# Shaping a nanobody against ribosomal protein L7ae

Our target is the 50S ribosomal protein L7ae from Monoglobus: MSDEKLLRFIGLAMKAGKLMLGDGRAVESIRAGKAKLVLISKDASDNTKKKYRNMCEYRNLKLLDIFSDRNEFGQCIGRDFAVVAAVEDDGFAKRIVELAERVDE

Our starting binder is a nanobody of 119 residues: QVQLAETGGGLVQPGGARTLSCAASESVESMLEMGWYRQAPGKPRELVAEIDIFGSTFYGDSLKGRFTISRDNAANTVNLQMNNLAPEDTALYYCNAAGLRWGTLQEYWGQGTQVTVSS

Modelled complex:
Amino acid sequence: MSDEKLLRFIGLAMKAGKLMLGDGRAVESIRAGKAKLVLISKDASDNTKKKYRNMCEYRNLKLLDIFSDRNEFGQCIGRDFAVVAAVEDDGFAKRIVELAERVDE
Amino acid sequence: QVQLAETGGGLVQPGGARTLSCAASESVESMLEMGWYRQAPGKPRELVAEIDIFGSTFYGDSLKGRFTISRDNAANTVNLQMNNLAPEDTALYYCNAAGLRWGTLQEYWGQGTQVTVSS
């Protein structure tokens, strides 16, 4: 239930134009200082997770491991799959983190 | 701007029930999330319940399944049905909403309505 709400809310961020999807756009968003939160699928490779962990730590940016695989992540935003995305809005970022914490409970 | 108005508060006997309503100046269907928070004297504000634009709900841990949030699109309200009320439910209850304005998520709060549970 909480997982479903989280994924639907990420879809709203995409519709609002606040979700930069994919490795290229996510890196660009992080480097430009626009990213407020980075989302990564649970099944991202160890190398991918290490890359984004390092980038986010350097910039004091939160990296959130969502509890969905790339197919579930992709479906919530109208794509076949998604591995990584950057959230470019403080309000969406704050709310996504709150929803993810409820899923961990 | 968006305005939220709570009604339904008041004095209730233990074990009683009460429905709170939050009327919105914009359609409740257009809000990404709406919900209820409460604050008892000397305590931090805590989440009671939320409902999103898809109808998915979430409840705070302390409620033991006694409360139900719902949307009433015909009345343009978000309602909190509270059952089996106890003195620990005494608090000021606030309606809360989040919606988009110019592509940015904005948060709104009502003024609150008091619920007091006492014999």

The site is mostly helical. The target offers hydrophobic surface at F9, L12, A16 and F92, along with many basic side chains, including K5, R8, K94, R95 and R102, and the acidic D89 and E98. Numbering runs sequentially along each chain and follows no antibody scheme.

All the structures are computed, and every effect on binding is an estimate that no experiment has tested. Each round changes the best design so far, which we call the parent, and is judged against it.

## CDR1 and CDR2 at target L12

We begin with L32Y in CDR1, and predicted binding is stronger. The starting nanobody cannot be placed reliably on the target, whereas this one settles with Y32 against the target's L12 and F92. A broad aromatic ring plausibly helps cover that hydrophobic surface. We carry L32Y forward.

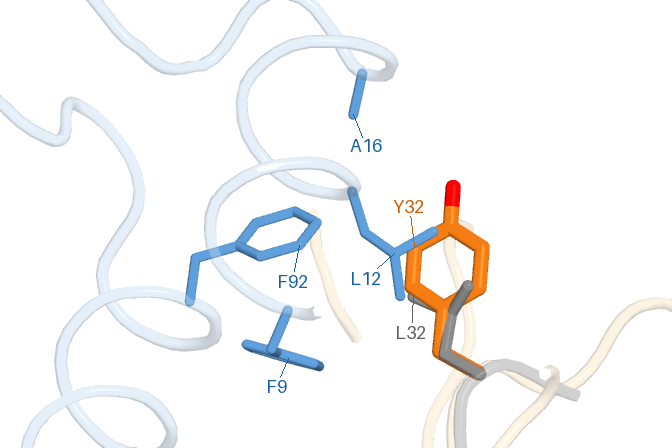
L32Y, with the old side chain in gray, the new one in orange, and target F9, L12, A16 and F92 in blue. Here and below, any dashes link polar atoms that lie close in one sampled model; the discussion ignores those that don't recur across predictions.

Round 2 tries F54Y in CDR2, with a negative predicted effect. The parent's phenylalanine rests against target R8 and L12. Tyrosine keeps L12 and forms a hydrogen bond to target K15, but leaves R8. In this parent, the new bond may not repay the lost packing, and F54 stays.

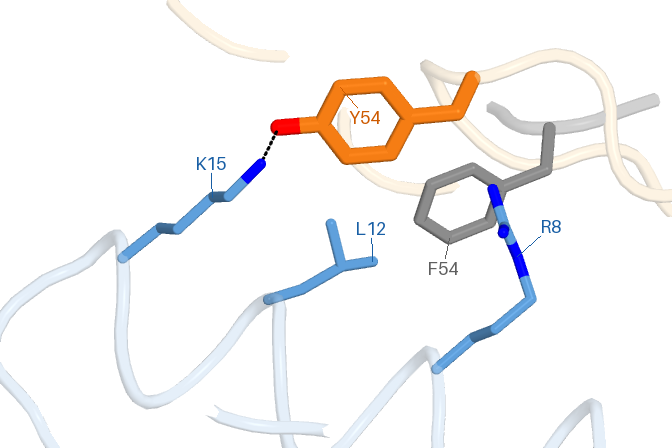
F54Y beside target R8, L12 and K15.

## CDR3 at target G91 and F92, and a CDR2 charge

Round 3 makes L105R in CDR3, and predicted binding is much weaker. The leucine lies against target G91 and F92 while its backbone hydrogen-bonds to target D89. With arginine, no reliable binding arrangement emerges. A long, charged side chain probably suits this nonpolar spot poorly.

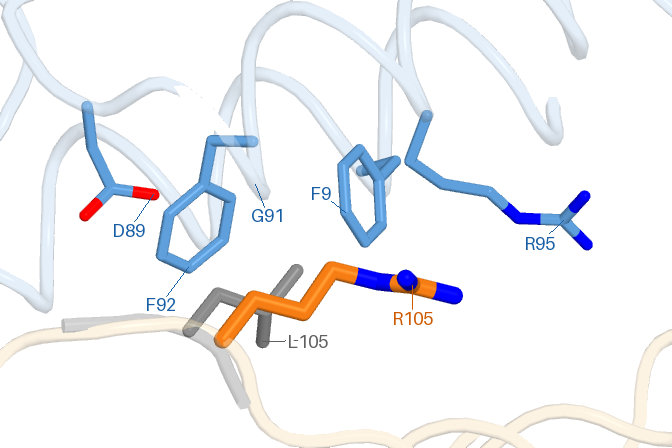
L105R with target F9, D89, G91, F92 and R95.

In round 4, E50R + L105S has a strongly negative predicted effect, and again the nanobody's placement is uncertain. In the parent, E50 of CDR2 forms salt bridges with target R95 and R102, so arginine would put positive charge among positive charges. Serine, meanwhile, removes most of the leucine's hydrophobic surface. Either could do the damage, and we keep neither.

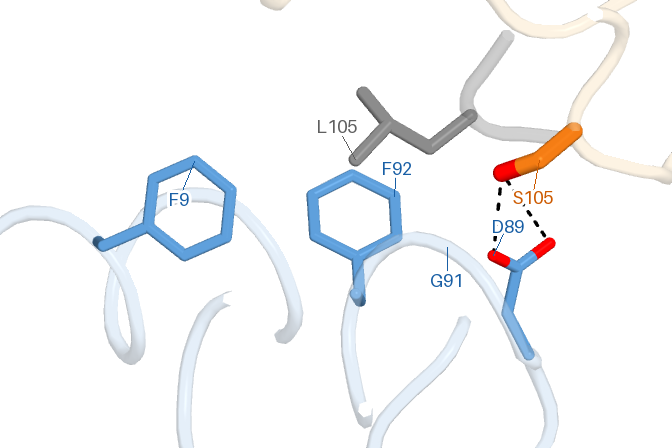
L105S with target F9, D89, G91 and F92.

## The aromatic side chains of CDR1 and CDR2

Round 5 combines Y32L + F58D, and predicted binding weakens. Leucine at binder position 32 still touches target F92 but loses L12. In CDR2, F58 lies against target M1 and R102; aspartate contacts M1 and K5 and makes a salt bridge to R102. Binder E50 also gains contact with K5. Even with a new charge pair the design falls short, though we cannot divide the cost between the substitutions.

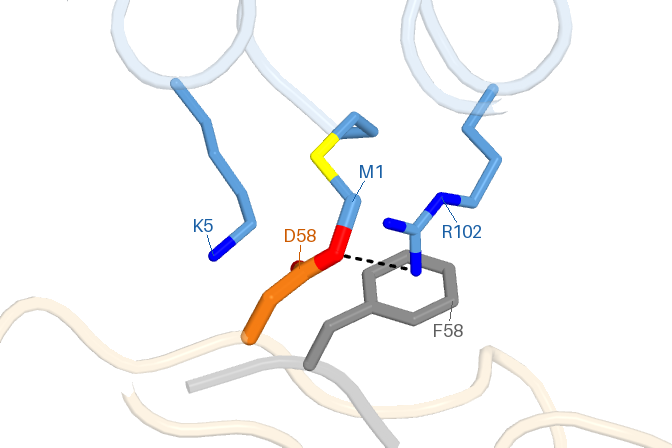
F58D near target M1, K5 and R102.

Round 6 tests F58L alone, and the predicted effect is negative. Leucine contacts target M1, E4 and K5, giving up R102. The changes spread: binder Y32, F54 and T104 gain contacts, but the salt bridges from binder E50 to target R95 and from binder E107 to target K94 disappear, as does binder L100's contact with target A16. The ring may help hold the nanobody in an orientation that serves those other residues.

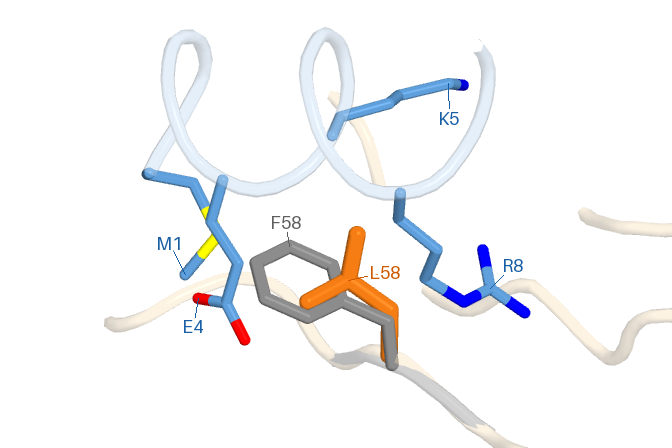
F58L, with the old binder laid onto the new pose, beside target M1, E4, K5 and R8.

With Y32H in round 7, predicted binding is far weaker. Where tyrosine sits on target L12 and F92, the histidine variant yields no dependable pose. Histidine is aromatic too, but it is probably too polar for this patch.

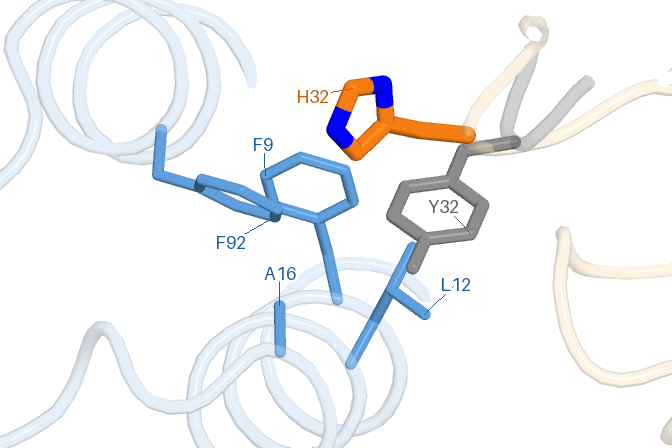
Y32H with target F9, L12, A16 and F92.

Round 8, F54H, has a large negative predicted effect. Phenylalanine's packing against target R8 and L12 gives way to a complex too uncertain to interpret. We can infer that this position prefers a larger, more hydrophobic ring. Our parent still carries only L32Y.

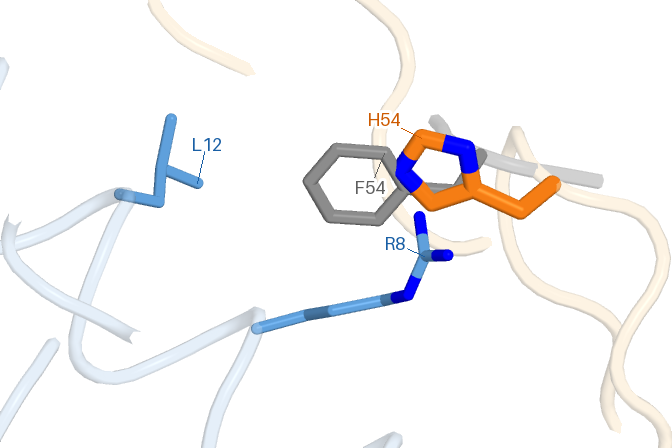
F54H beside target R8 and L12.

## CDR3 and CDR1 around target D89, F92 and R95

Round 9 introduces A98H + T104H, both in CDR3, and predicted binding is much stronger. Binder A98 has no consistent partner, while H98 reaches target R95. Binder T104 only grazes target D89, while H104 hydrogen-bonds to it. Both histidines meet charged residues, where a polar ring is plausibly at home. The gain comes even as binder E107 ends up near target E98, another negative charge. We cannot credit either histidine alone, and both join the parent.

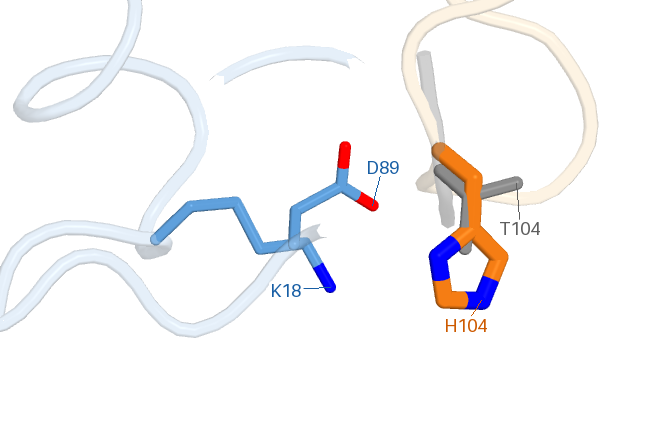
T104H near target K18 and D89.

For Y32L + H98L in round 10, the predicted effect is negative. In this parent, Y32 touches target F9 as well as L12 and F92, and leucine loses F9. Binder L98 still lies against target R95. Elsewhere, binder D52 gains a salt bridge to target K5, and binder E107 is no longer near target E98. However, binder E33 leaves target F9, and the framework's Y37 loses its hydrogen bond to target R102. The parent stands.

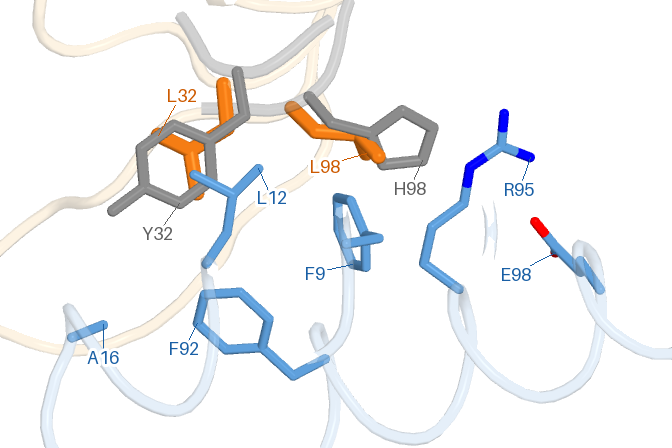
Y32L + H98L with target F9, L12, A16, F92, R95 and E98.

Round 11 makes Y32L by itself, and predicted binding is essentially unchanged. Leucine keeps target L12 and F92, and losing both its position's F9 contact and binder Y37's bond to target R102 costs little. Y32 stays, although it seems to matter less with the new CDR3. This comparison also points to H98L as the likely liability in round 10, at least alongside L32. Perhaps target R95 favors a flat, polar ring over an aliphatic neighbor.

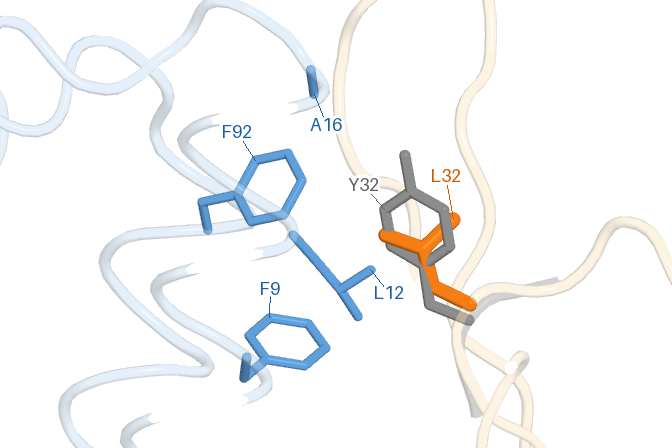
Y32L with target F9, L12, A16 and F92.

## The hydrophobic surface at target F9, L12 and F92

Round 12 shortens a CDR3 side chain with L105A, and predicted binding is far weaker. Alanine preserves the backbone hydrogen bond to target D89 and the contacts with G91 and F92, but cannot reach F9 as leucine now does. Binder E33 also loses F9, binder Y37 loses its bond to target R102, and binder E107 parts from target E98. The backbone bond appears insufficient without a side chain that fills the space.

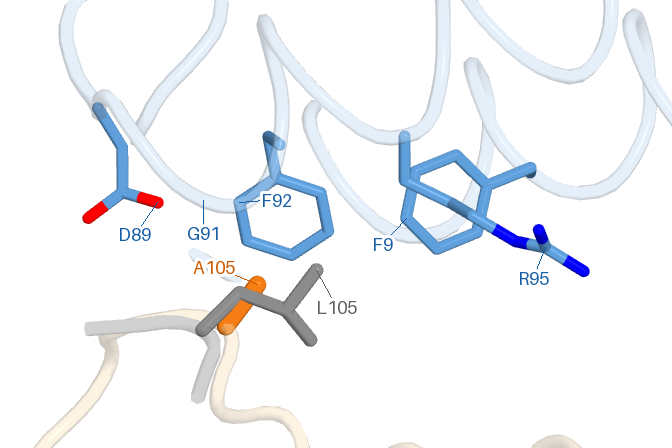
L105A among target F9, D89, G91, F92 and R95.

The predicted effect of L105V, in round 13, is strongly negative. Leucine's fit against target F9, G91 and F92 is replaced by no trustworthy placement at all. Valine is hydrophobic, but it is shorter and branches closer to the backbone, which suggests that reach and shape matter here too. L105 remains.

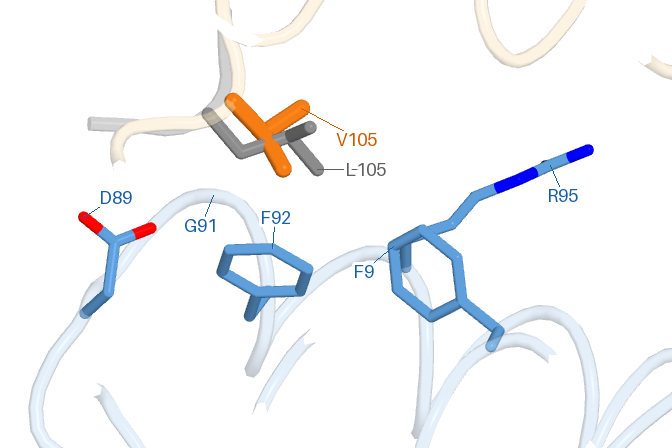
L105V among target F9, D89, G91, F92 and R95.

Round 14 returns to F54Y, and this time the predicted effect is positive. Tyrosine again keeps target L12 and leaves R8, now without the bond to K15. Binder Y32 gains target A16, binder F58 gains target E4, and binder Y37 switches its hydrogen bond from target R102 to R95, while binder L100 loses target F92.

The contacts at position 54 do not explain the reversal from round 2. The parents differ only by the CDR3 histidines, so these may alter how the wider interface accommodates tyrosine. We carry F54Y forward.

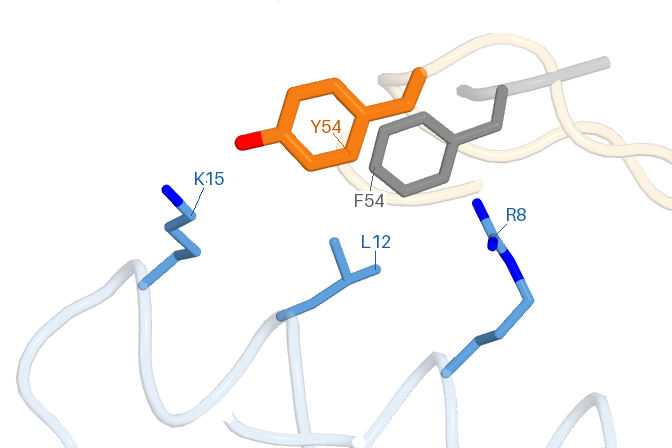
F54Y with target R8, L12 and K15.

## CDR3 at target K94 and E98

In round 15, E107Y makes predicted binding much weaker. The parent's glutamate forms a salt bridge with target K94 while sitting near the like-charged target E98. Tyrosine would remove both attraction and repulsion, and the modeled complex becomes unreliable. The salt bridge may be worth more than the repulsion costs, or the ring may simply fit badly.

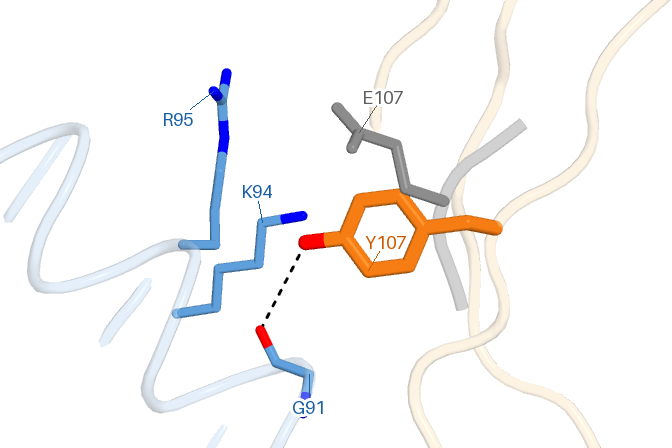
E107Y near target G91, K94 and R95.

Round 16 reverses the charge with E107K, and predicted binding is weaker. Lysine trades the salt bridge with target K94 for one with target E98. Meanwhile, binder Y37 loses its bond to target R95, and binder F58 loses contact with target R8. Having a charged partner may explain why lysine fares less badly than tyrosine, but we keep glutamate.

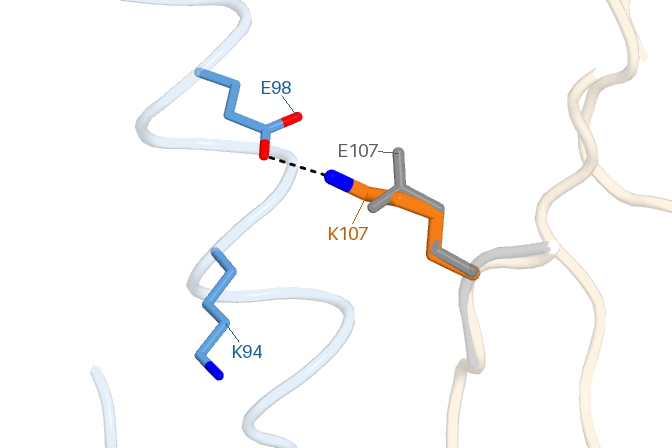
E107K with target K94 and E98.

## The whole interface

The best design overall comes from round 14 and carries L32Y + F54Y + A98H + T104H. Its interface is modeled with confidence, and its predicted binding is much stronger than that of the starting nanobody.

Here is its sequence: QVQLAETGGGLVQPGGARTLSCAASESVESMYEMGWYRQAPGKPRELVAEIDIYGSTFYGDSLKGRFTISRDNAANTVNLQMNNLAPEDTALYYCNAHGLRWGHLQEYWGQGTQVTVSS

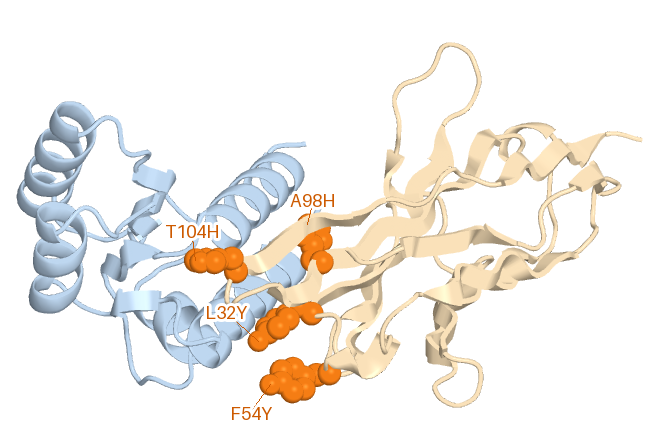
The final complex, with the target in pale blue, the binder in pale orange, and side chains that differ from the start as orange spheres.

So what does this target want? The predictions favor well-fitted hydrophobic side chains, above all leucine at binder position 105, against target F9, G91 and F92. Binder position 32 covers target L12 and F92 with tyrosine, though leucine does about as well once both CDR3 histidines are present. Position 54 favors a six-membered ring on target L12, with tyrosine ahead only in that later setting, and position 58 favors phenylalanine against target E4, K5 and R8.

Around these, the favored design answers the target's charges. Binder E33, E50 and D52 form salt bridges among target K5, R8, R95 and R102, and binder E107 pairs with target K94. Histidines at binder positions 98 and 104, favored as a pair, meet target R95 and D89.

The predictions argue against shortening or charging the binder's L105, putting histidine at 32 or 54, giving up the ring at 58, and replacing E107 with tyrosine or lysine. They also favor judging each substitution in its current setting, since a new hydrogen bond or salt bridge can come with losses elsewhere.